# Designing a minibinder against the tRNA-binding domain of methionine–tRNA ligase

The target was the tRNA-binding domain of methionine–tRNA ligase from Methanocaldococcus jannaschii.

Target sequence: YLEKIDLRVGEVVEAEDIPKSKKLLKLMVDLGDEKRQIVSGIKGYYKPEDLVGKKVIVICNLKPAKLCGVLSEGMILAAEDDEGNVSLLTVDKDIKAGSKVR

Starting binder sequence: SEVLRRMRAVTERMKRRFPALRNFFQDFYDSFEDLLEIAQGPPDEEILEEFENLMNHEALMHASFVARNPDAYREFRRRMEELAEAYLRRRSQ

Folding the sequences together gives this model.
């Protein structure tokens, strides 16, 4: 059986470039009961100022991993089309950070 | 560097052969290039772990495309891992 994926609504509360990285951003994401640092390869699609305050969908049960020396404790989800455009997944109506995705 | 040049060549060939995964291939290459540009941070013995972390991260970011093209994913992972391993062996000699 596949393990259950733990998906939750998060809110980006900080976002910044990783120095010398062309691709990676460092995010601090509020999950209601905790905040997590998440590294994401969306720098070419989003700027840090566009991310703060954004609700995102987070995979919460990934093994923590260093990505270019920076610890990441989850992954934010995005949609990608056949042309390579990327758009972050979010919630349609306002809902609390930490809400479970079903 | 010589490893990045070889990895770029593999990446470009794989993008031509398997265009459905081209963004996955490019994203991995870009992320590994970033790693090596800050390689003064991680010690050599951690580079293969960082390779694994980046490969898994990018595969998950592109999960639907990778799941539909498993052989292409496995070939790319194998070729890039071989280059990373060969690079580390040469540096340790």
């Amino acid at each position: 059986y596949l393990e259950k994926i733990d998906l939750r609504v998060g809110e980006v509360v900080e976002a910044e470039d990783i120095p010398k990285s062309k691709k990676l951003l460092k995010l601090m994401v509020d999950l209601g009961d905790e905040k997590r640092q998440i590294v994401s390869g969306i720098k070419g699609y989003y700027k840090p100022e566009d991310l703060v305050g954004k609700k995102v969908i987070v995979i919460c049960n990934l093994k923590p991993a260093k990505l270019c020396g920076v610890l990441s404790e989850g992954m934010i989800l995005a949609a990608e089309d056949d042309e390579g455009n990327v758009s972050l997944l979010t919630v349609d109506k306002d809902i609390k950070a930490g809400s479970k995705v079903r | 560097s010589e490893v990045l040049r070889r990895m770029r060549a593999v990446t470009e060939r794989m993008k031509r052969r398997f265009p459905a995964l081209r963004n996955f291939f490019q994203d991995f290459y870009d992320s590994f290039e970033d790693l090596l540009e800050i390689a003064q941070g991680p010690p050599d013995e951690e580079i293969l772990e960082e390779f694994e972390n980046l490969m898994n991260h990018e595969a998950l970011m592109h999960a639907s495309f990778v799941a539909r093209n498993p052989d292409a994913y496995r070939e790319f992972r194998r070729r890039m891992e071989e280059l990373a391993e060969a690079y580390l062996r040469r540096r340790s000699q």

All the structures and binding effects described here came from computational prediction, and none was measured.

1. The first mutant, L35Y/I38V, was predicted to bind much more weakly than the starting design, which remained the template, our best design so far. In the binder's helix 2, Leu35 had rested against target Cys68, and Ile38 against target Lys20 and Cys68. With both swaps, the model could no longer place the binder reliably. Tyrosine may have crowded this patch, or the shorter valine may have left a gap.

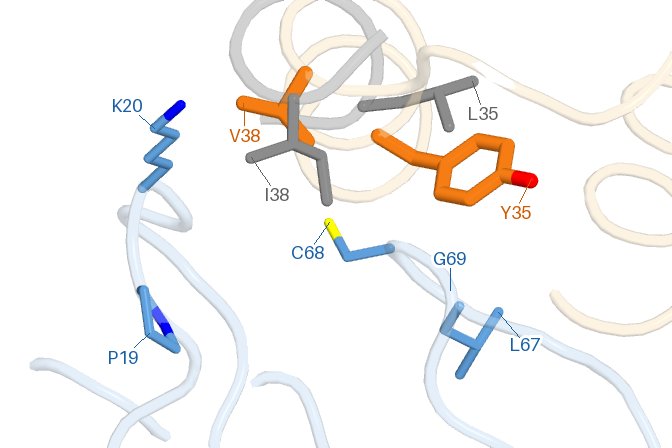
L35Y/I38V near target Lys20, Leu67 and Cys68, with old side chains in gray, new ones in orange and target residues in blue. Each close-up shows one of several predicted models, with close polar atoms joined by dashes; some don't hold up in repeat predictions, and the text doesn't count them.

2. D27F/I38L, also in helix 2, was computed to be strongly unfavorable. Binder Asp27 had formed a salt bridge with target Lys23, which phenylalanine could not supply, while leucine reshaped the side chain facing target Lys20 and Cys68. No dependable complex emerged, and either swap could have been responsible.

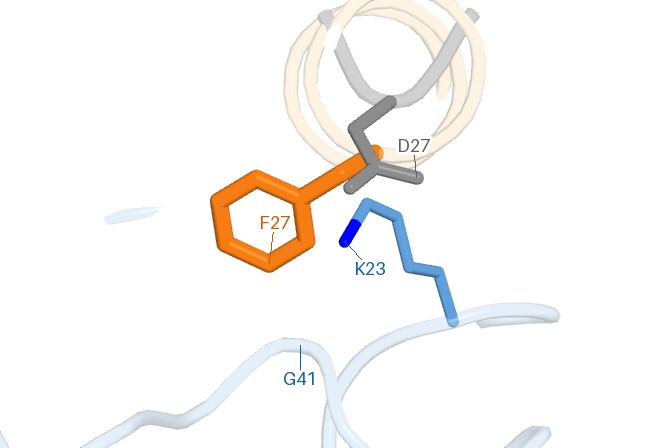
D27F, superimposed on the template's pose, near target Lys23 and Gly41.

3. By the model, D34N/L60E was less likely to bind. Binder Asp34 had hydrogen-bonded to target Ser21 and the backbone of Lys22 and Lys23. Over in helix 3, binder Leu60 had lain against target Leu62 and Met75. The mutant's position was uncertain, but removing a charge beside lysines and adding one beside nonpolar side chains were both plausible costs.

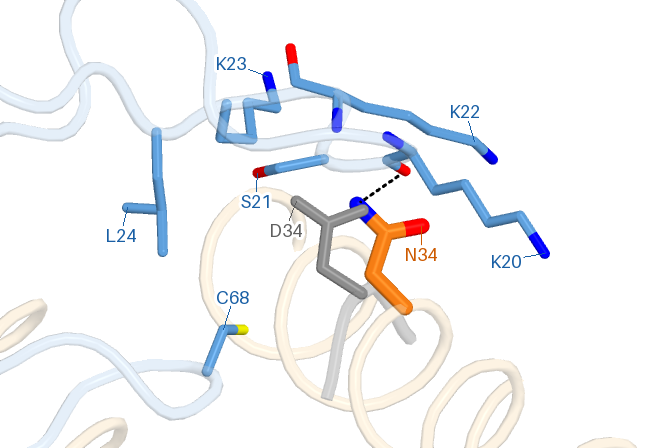
D34N beside target Lys20, Ser21, Lys22 and Lys23.

4. The single swap E46Y left predicted binding about the same, and the template was kept. Glu46, in the binder's helix 3, had made a salt bridge with target Lys66, whereas tyrosine found no lasting partner. That bridge appeared dispensable, as ion pairs exposed to water often are.

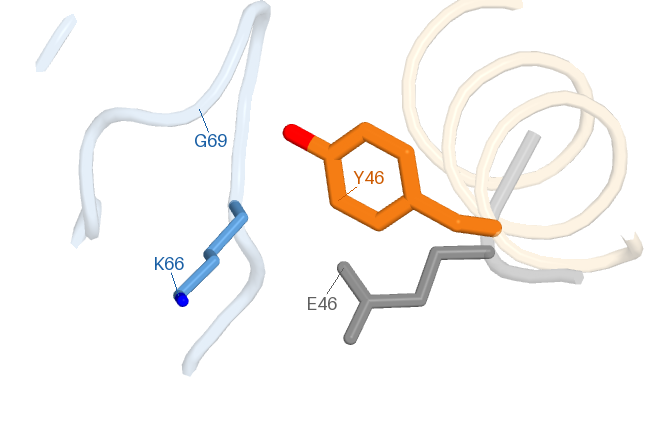
E46Y with target Lys66 and Gly69.

5. S31W/E50Q was computed to be roughly neutral and was not carried forward. Binder Ser31 had touched target Lys23, while the larger tryptophan reached target Leu24, Val39, Gly41 and Leu67. Binder Glu50 had hydrogen-bonded to the backbone of target Cys68 and Gly69, and glutamine bonded to that of Lys66 and Cys68. Elsewhere, target Lys23 traded a salt bridge with binder Glu58 for one with Asp30. The extra packing brought no net benefit, perhaps because gains and losses cancelled.

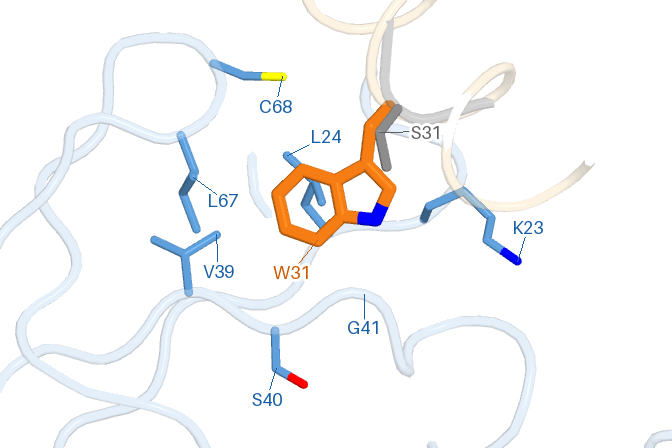
S31W among target Lys23, Leu24, Val39, Gly41 and Leu67.

6. Q26D/P42D was predicted to bind more tightly and became the template. Neither binder position had made a steady contact. Afterward, Asp26 in helix 2 only grazed target Lys23, and Asp42 in a loop still had no partner. Salt bridges appeared from binder Asp30 to target Lys23 and from binder Asp34 to target Lys22, although Asp34 lost its hydrogen bond to target Ser21. Added negative charge may have suited this lysine-rich loop, but neither swap was tested alone.

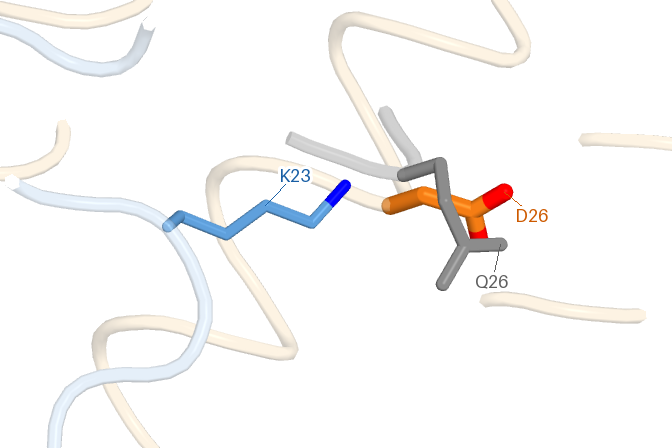
Q26D near target Lys23.

7. On the new template, D34N/E50D was predicted to impair binding. Binder Asn34 still hydrogen-bonded to the target backbone but lacked aspartate's salt bridge to target Lys22. At binder position 50, the shorter acid lost the bonds to the backbone of target Cys68 and Gly69, and binder Leu54 came away from target Leu67 and Cys68. Both charge and reach may have mattered.

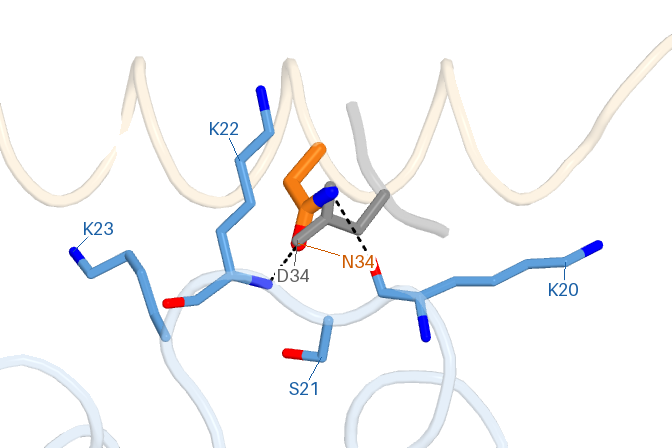
D34N with the target loop from Lys20 to Lys23.

8. N53W made the design far less likely to bind, by the model. In helix 3, binder Asn53 had sat against target Ala65 and hydrogen-bonded to the backbone of target Lys66. Tryptophan gave no trustworthy bound arrangement. Its large ring probably could not stand in for a small amide so close to the target's main chain.

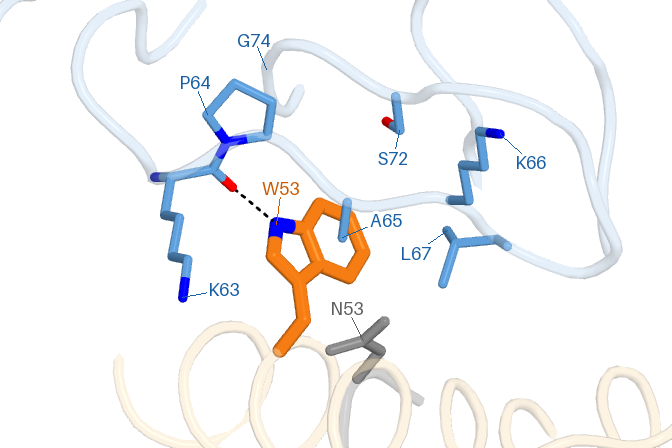
N53W near target Pro64, Ala65, Lys66 and Leu67.

9. With F65L, binding was predicted to be much weaker. Binder Phe65, farther along helix 3, had leaned on target Glu80, and the leucine mutant could not be positioned with confidence. Hydrophobic character alone seemed insufficient, suggesting that the ring's size or flat face mattered.

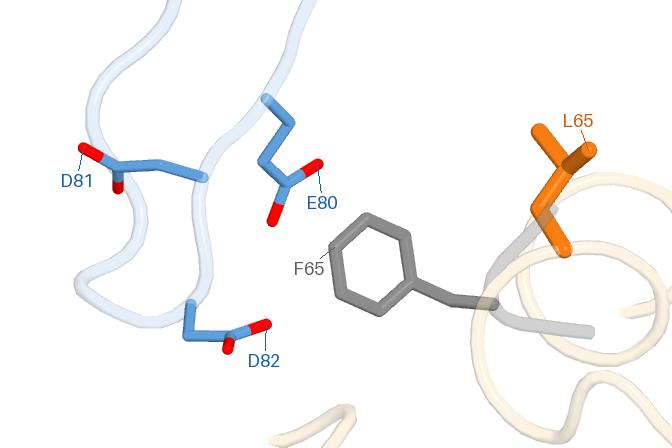
F65L, overlaid on the template's pose, beside target Glu80, Asp81 and Asp82.

10. D34A/S64A was computed to be highly unfavorable. Binder Asp34 had nestled against target Lys20, Ser21 and Lys22, engaging both the backbone and the charge of Lys22, while binder Ser64 had no regular contact. The model did not settle on a complex. Losing the carboxylate was the likelier cause, though the second swap could have contributed.

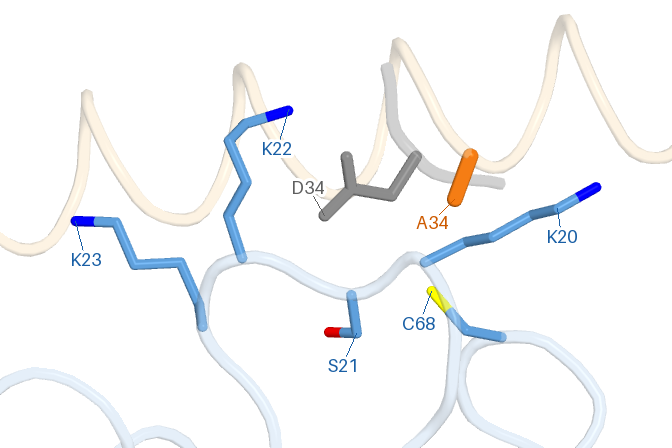
D34A, placed in the template's pose, near target Lys20, Ser21 and Lys22.

11. E58Y was predicted to bind much more tightly, and it joined Q26D/P42D in the template. Binder Glu58, in helix 3, had by now no steady contact, its original bridge to target Lys23 being gone. Tyrosine lay against target Gly41, and its neighbors engaged too: binder His57 touched target Ser40 and hydrogen-bonded to the Gly41 backbone, and binder Met61 also met Gly41. Because glycine leaves the backbone accessible, the ring may have found a flat surface and helped seat the helix.

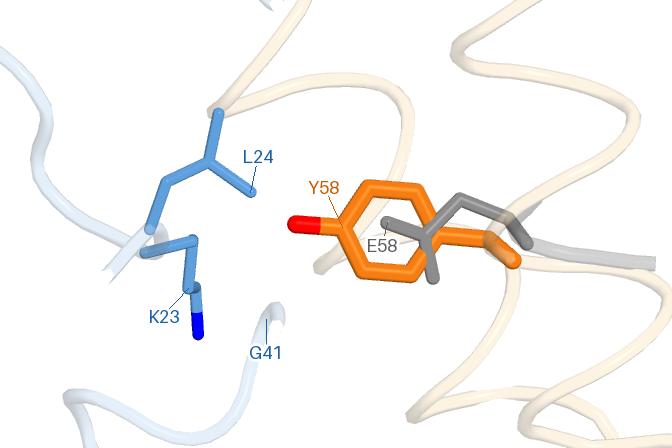
E58Y with target Lys23, Leu24 and Gly41.

12. Next came D27Q/D34Q, which was predicted to impair binding severely. Both binder glutamines still touched the target loop, and Gln34 hydrogen-bonded to its backbone. However, the aspartates' salt bridges to target Lys23 and Lys22 were gone, as was the one from binder Glu33 to Lys22. Neutral polar contacts apparently could not replace charge pairing here.

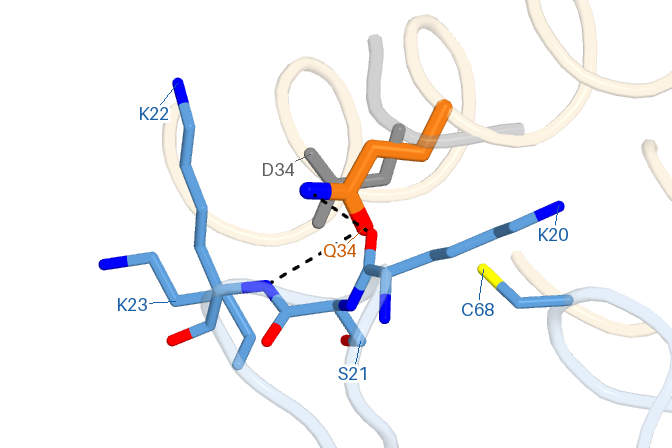
D34Q alongside target Lys20, Ser21, Lys22 and Lys23.

13. The L35N mutant was much less likely to bind, according to the model. Binder Leu35 had covered target Cys68, and with asparagine no reliable placement was found. A polar amide was presumably a poor partner for the largely nonpolar cysteine. Unlike the first mutant, this one showed that position 35 was sensitive on its own.

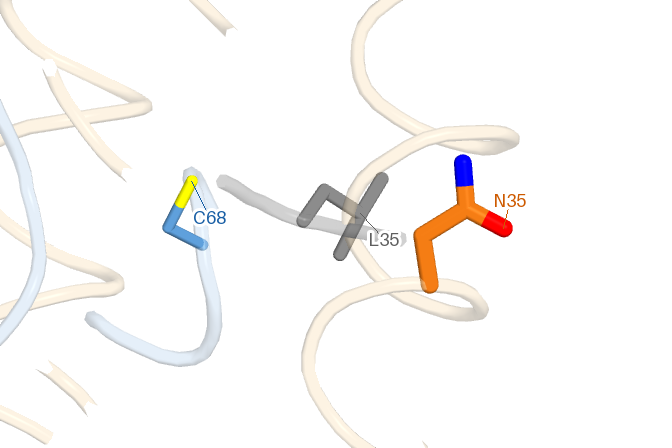
L35N, superimposed on the template's pose, next to target Cys68.

14. R22I/L60E was computed to be very unfavorable. Binder Arg22, in helix 2, had donated hydrogen bonds to the backbone of target Asp82 and Glu83, something an isoleucine side chain cannot do. Glutamate again put a charge where binder Leu60 had met target Leu62 and Met75. The bound geometry was left unresolved, and the two effects could not be separated.

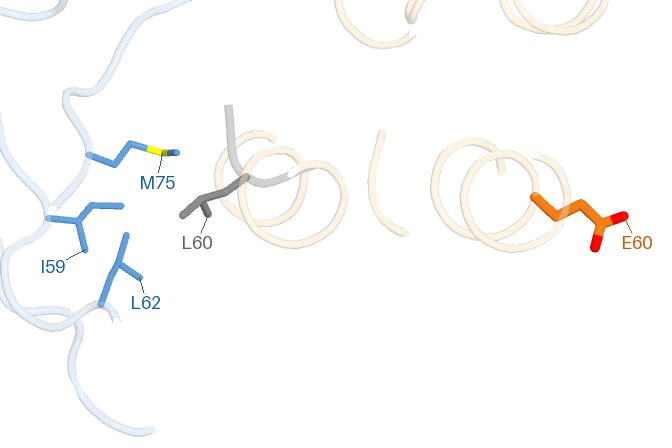
L60E, overlaid on the template's pose, near target Ile59, Leu62 and Met75.

15. D30E was predicted to bind far more weakly. In helix 2, binder Asp30 had fitted against target Lys22 and Lys23 and formed a salt bridge with the latter. Glutamate held no steady contact, and the binder shifted on the target. Since the charge was unchanged, the extra methylene probably spoiled the fit.

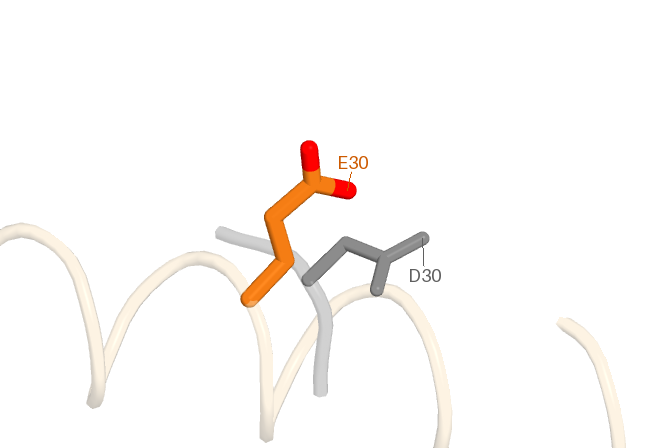
D30E, with the template laid onto the mutant's pose and no target residue near enough to draw.

16. For D30P/L35N, the model predicted a large loss of binding. The swaps removed the binder's Asp30 charge beside target Lys23 and its nonpolar Leu35 beside target Cys68, and no convincing complex remained. L35N had been highly unfavorable alone, so any further cost from proline, which tends to disrupt helices, could not be judged.

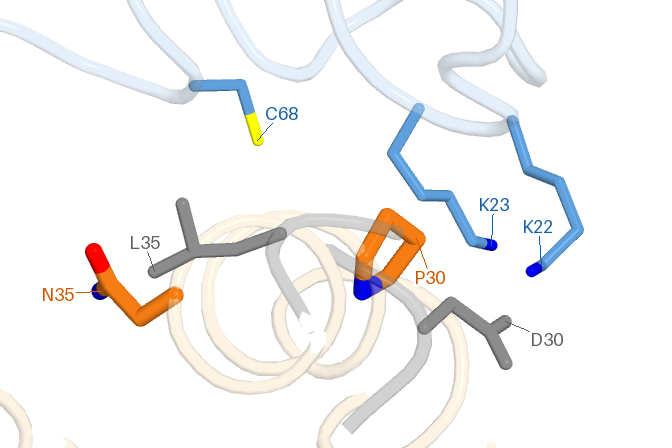
D30P/L35N, placed in the template's pose, with target Lys22, Lys23 and Cys68.

17. E33N/E50D was predicted to impair binding greatly. Binder Glu33 had paired with target Lys22, while binder Glu50 had touched target Lys66 and bonded to the backbone of Cys68 and Gly69. Neither replacement kept a steady contact. The binder also moved, and its Asp30 lost the bridge to target Lys23. Loosening both helices at once may have let it slide.

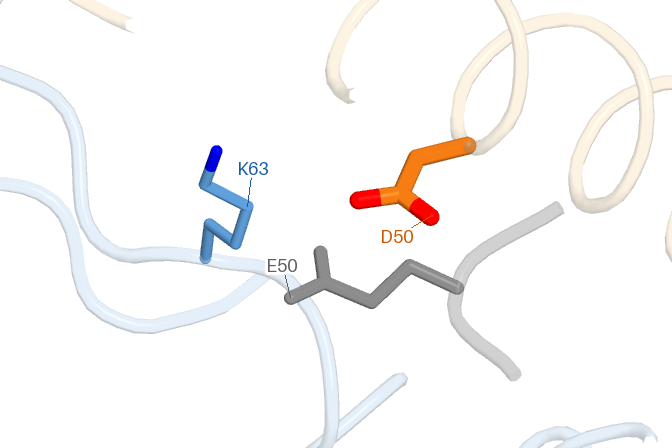
E50D near target Lys63, with the template laid onto the mutant's pose.

18. F65Q, a single swap in helix 3, was computed to be strongly unfavorable. In this template, binder Phe65 had spanned target Glu80 and Asp81, and glutamine left the binder's placement in doubt. Together with F65L, this suggested a need for the broad aromatic ring, even against an acidic surface.

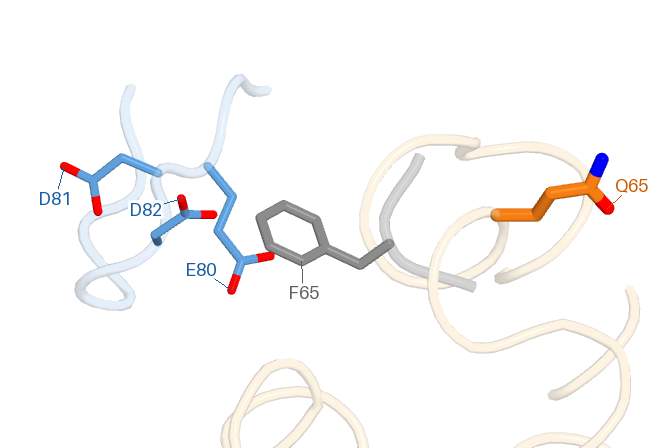
F65Q, superimposed on the template's pose, near target Glu80, Asp81 and Asp82.

19. F18H/P43S was predicted to improve binding, and both swaps entered the template. They lay in binder loops, with no persistent target contact before or after. Elsewhere, binder Glu37 gained contact with target Lys20, binder Ile38 with target Cys68, and binder Phe65 with target Asp82. The loops may have adjusted how the helices sat, but direct contacts did not explain the result.

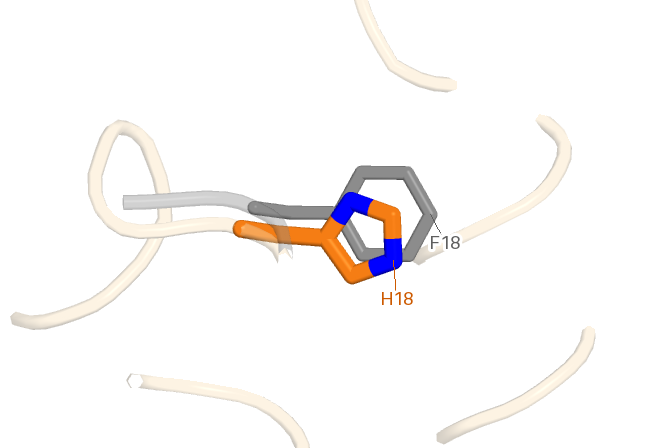
F18H, with no target residue near enough to draw.

The best design overall carried F18H/Q26D/P42D/P43S/E58Y. It was predicted to bind much more tightly than the starting design, through a confidently modelled interface.

Final binder sequence: SEVLRRMRAVTERMKRRHPALRNFFDDFYDSFEDLLEIAQGDSDEEILEEFENLMNHYALMHASFVARNPDAYREFRRRMEELAEAYLRRRSQ

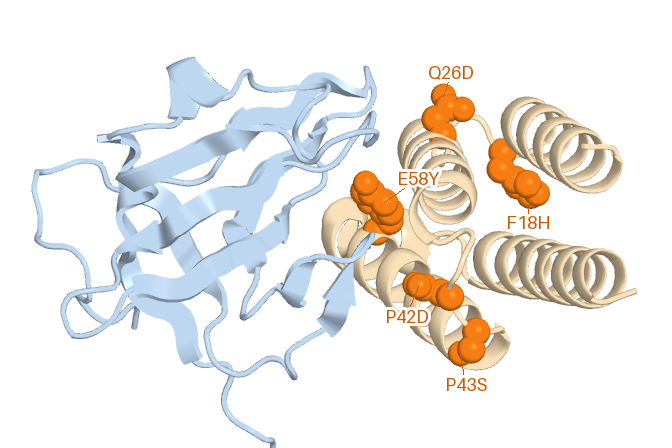
The whole final complex, with the target in pale blue, the binder in pale orange and side chains that differ from the start as orange spheres.

So what did this target want from a binder? Along binder helix 2, the predictions favored acids facing the target's Lys20, Lys22 and Lys23. The binder's Asp27, Asp30, Glu33, Asp34 and Glu37 supplied the salt bridges, with aspartate preferred over glutamate at 30. Beside them, binder Leu35 and Ile38 gave target Cys68 nonpolar cover, while binder Arg22 and Asn23 offered hydrogen bonds to the target stretch from Glu80 to Gly84.

Along binder helix 3, the predictions favored polar groups that reached the backbone of target Lys66 to Gly69: a compact asparagine at 53 and, apparently, a side chain of glutamate's length at 50. Binder Leu54, Leu60 and Met61 provided hydrophobic packing, and His57 and His62 added hydrogen bonds. Aromatic rings were favored at binder position 65, over target Glu80 to Asp82, and at 58, where tyrosine against target Gly41 gave the clearest predicted gain from a single swap.

The predictions argued against lengthening binder Asp30, making Leu35 polar, putting a bulky ring at 53 or removing the ring at 65. Neutralizing the helix 2 acids, shortening Glu50 and placing a charge at 60 also looked best avoided, although that evidence came only from paired swaps.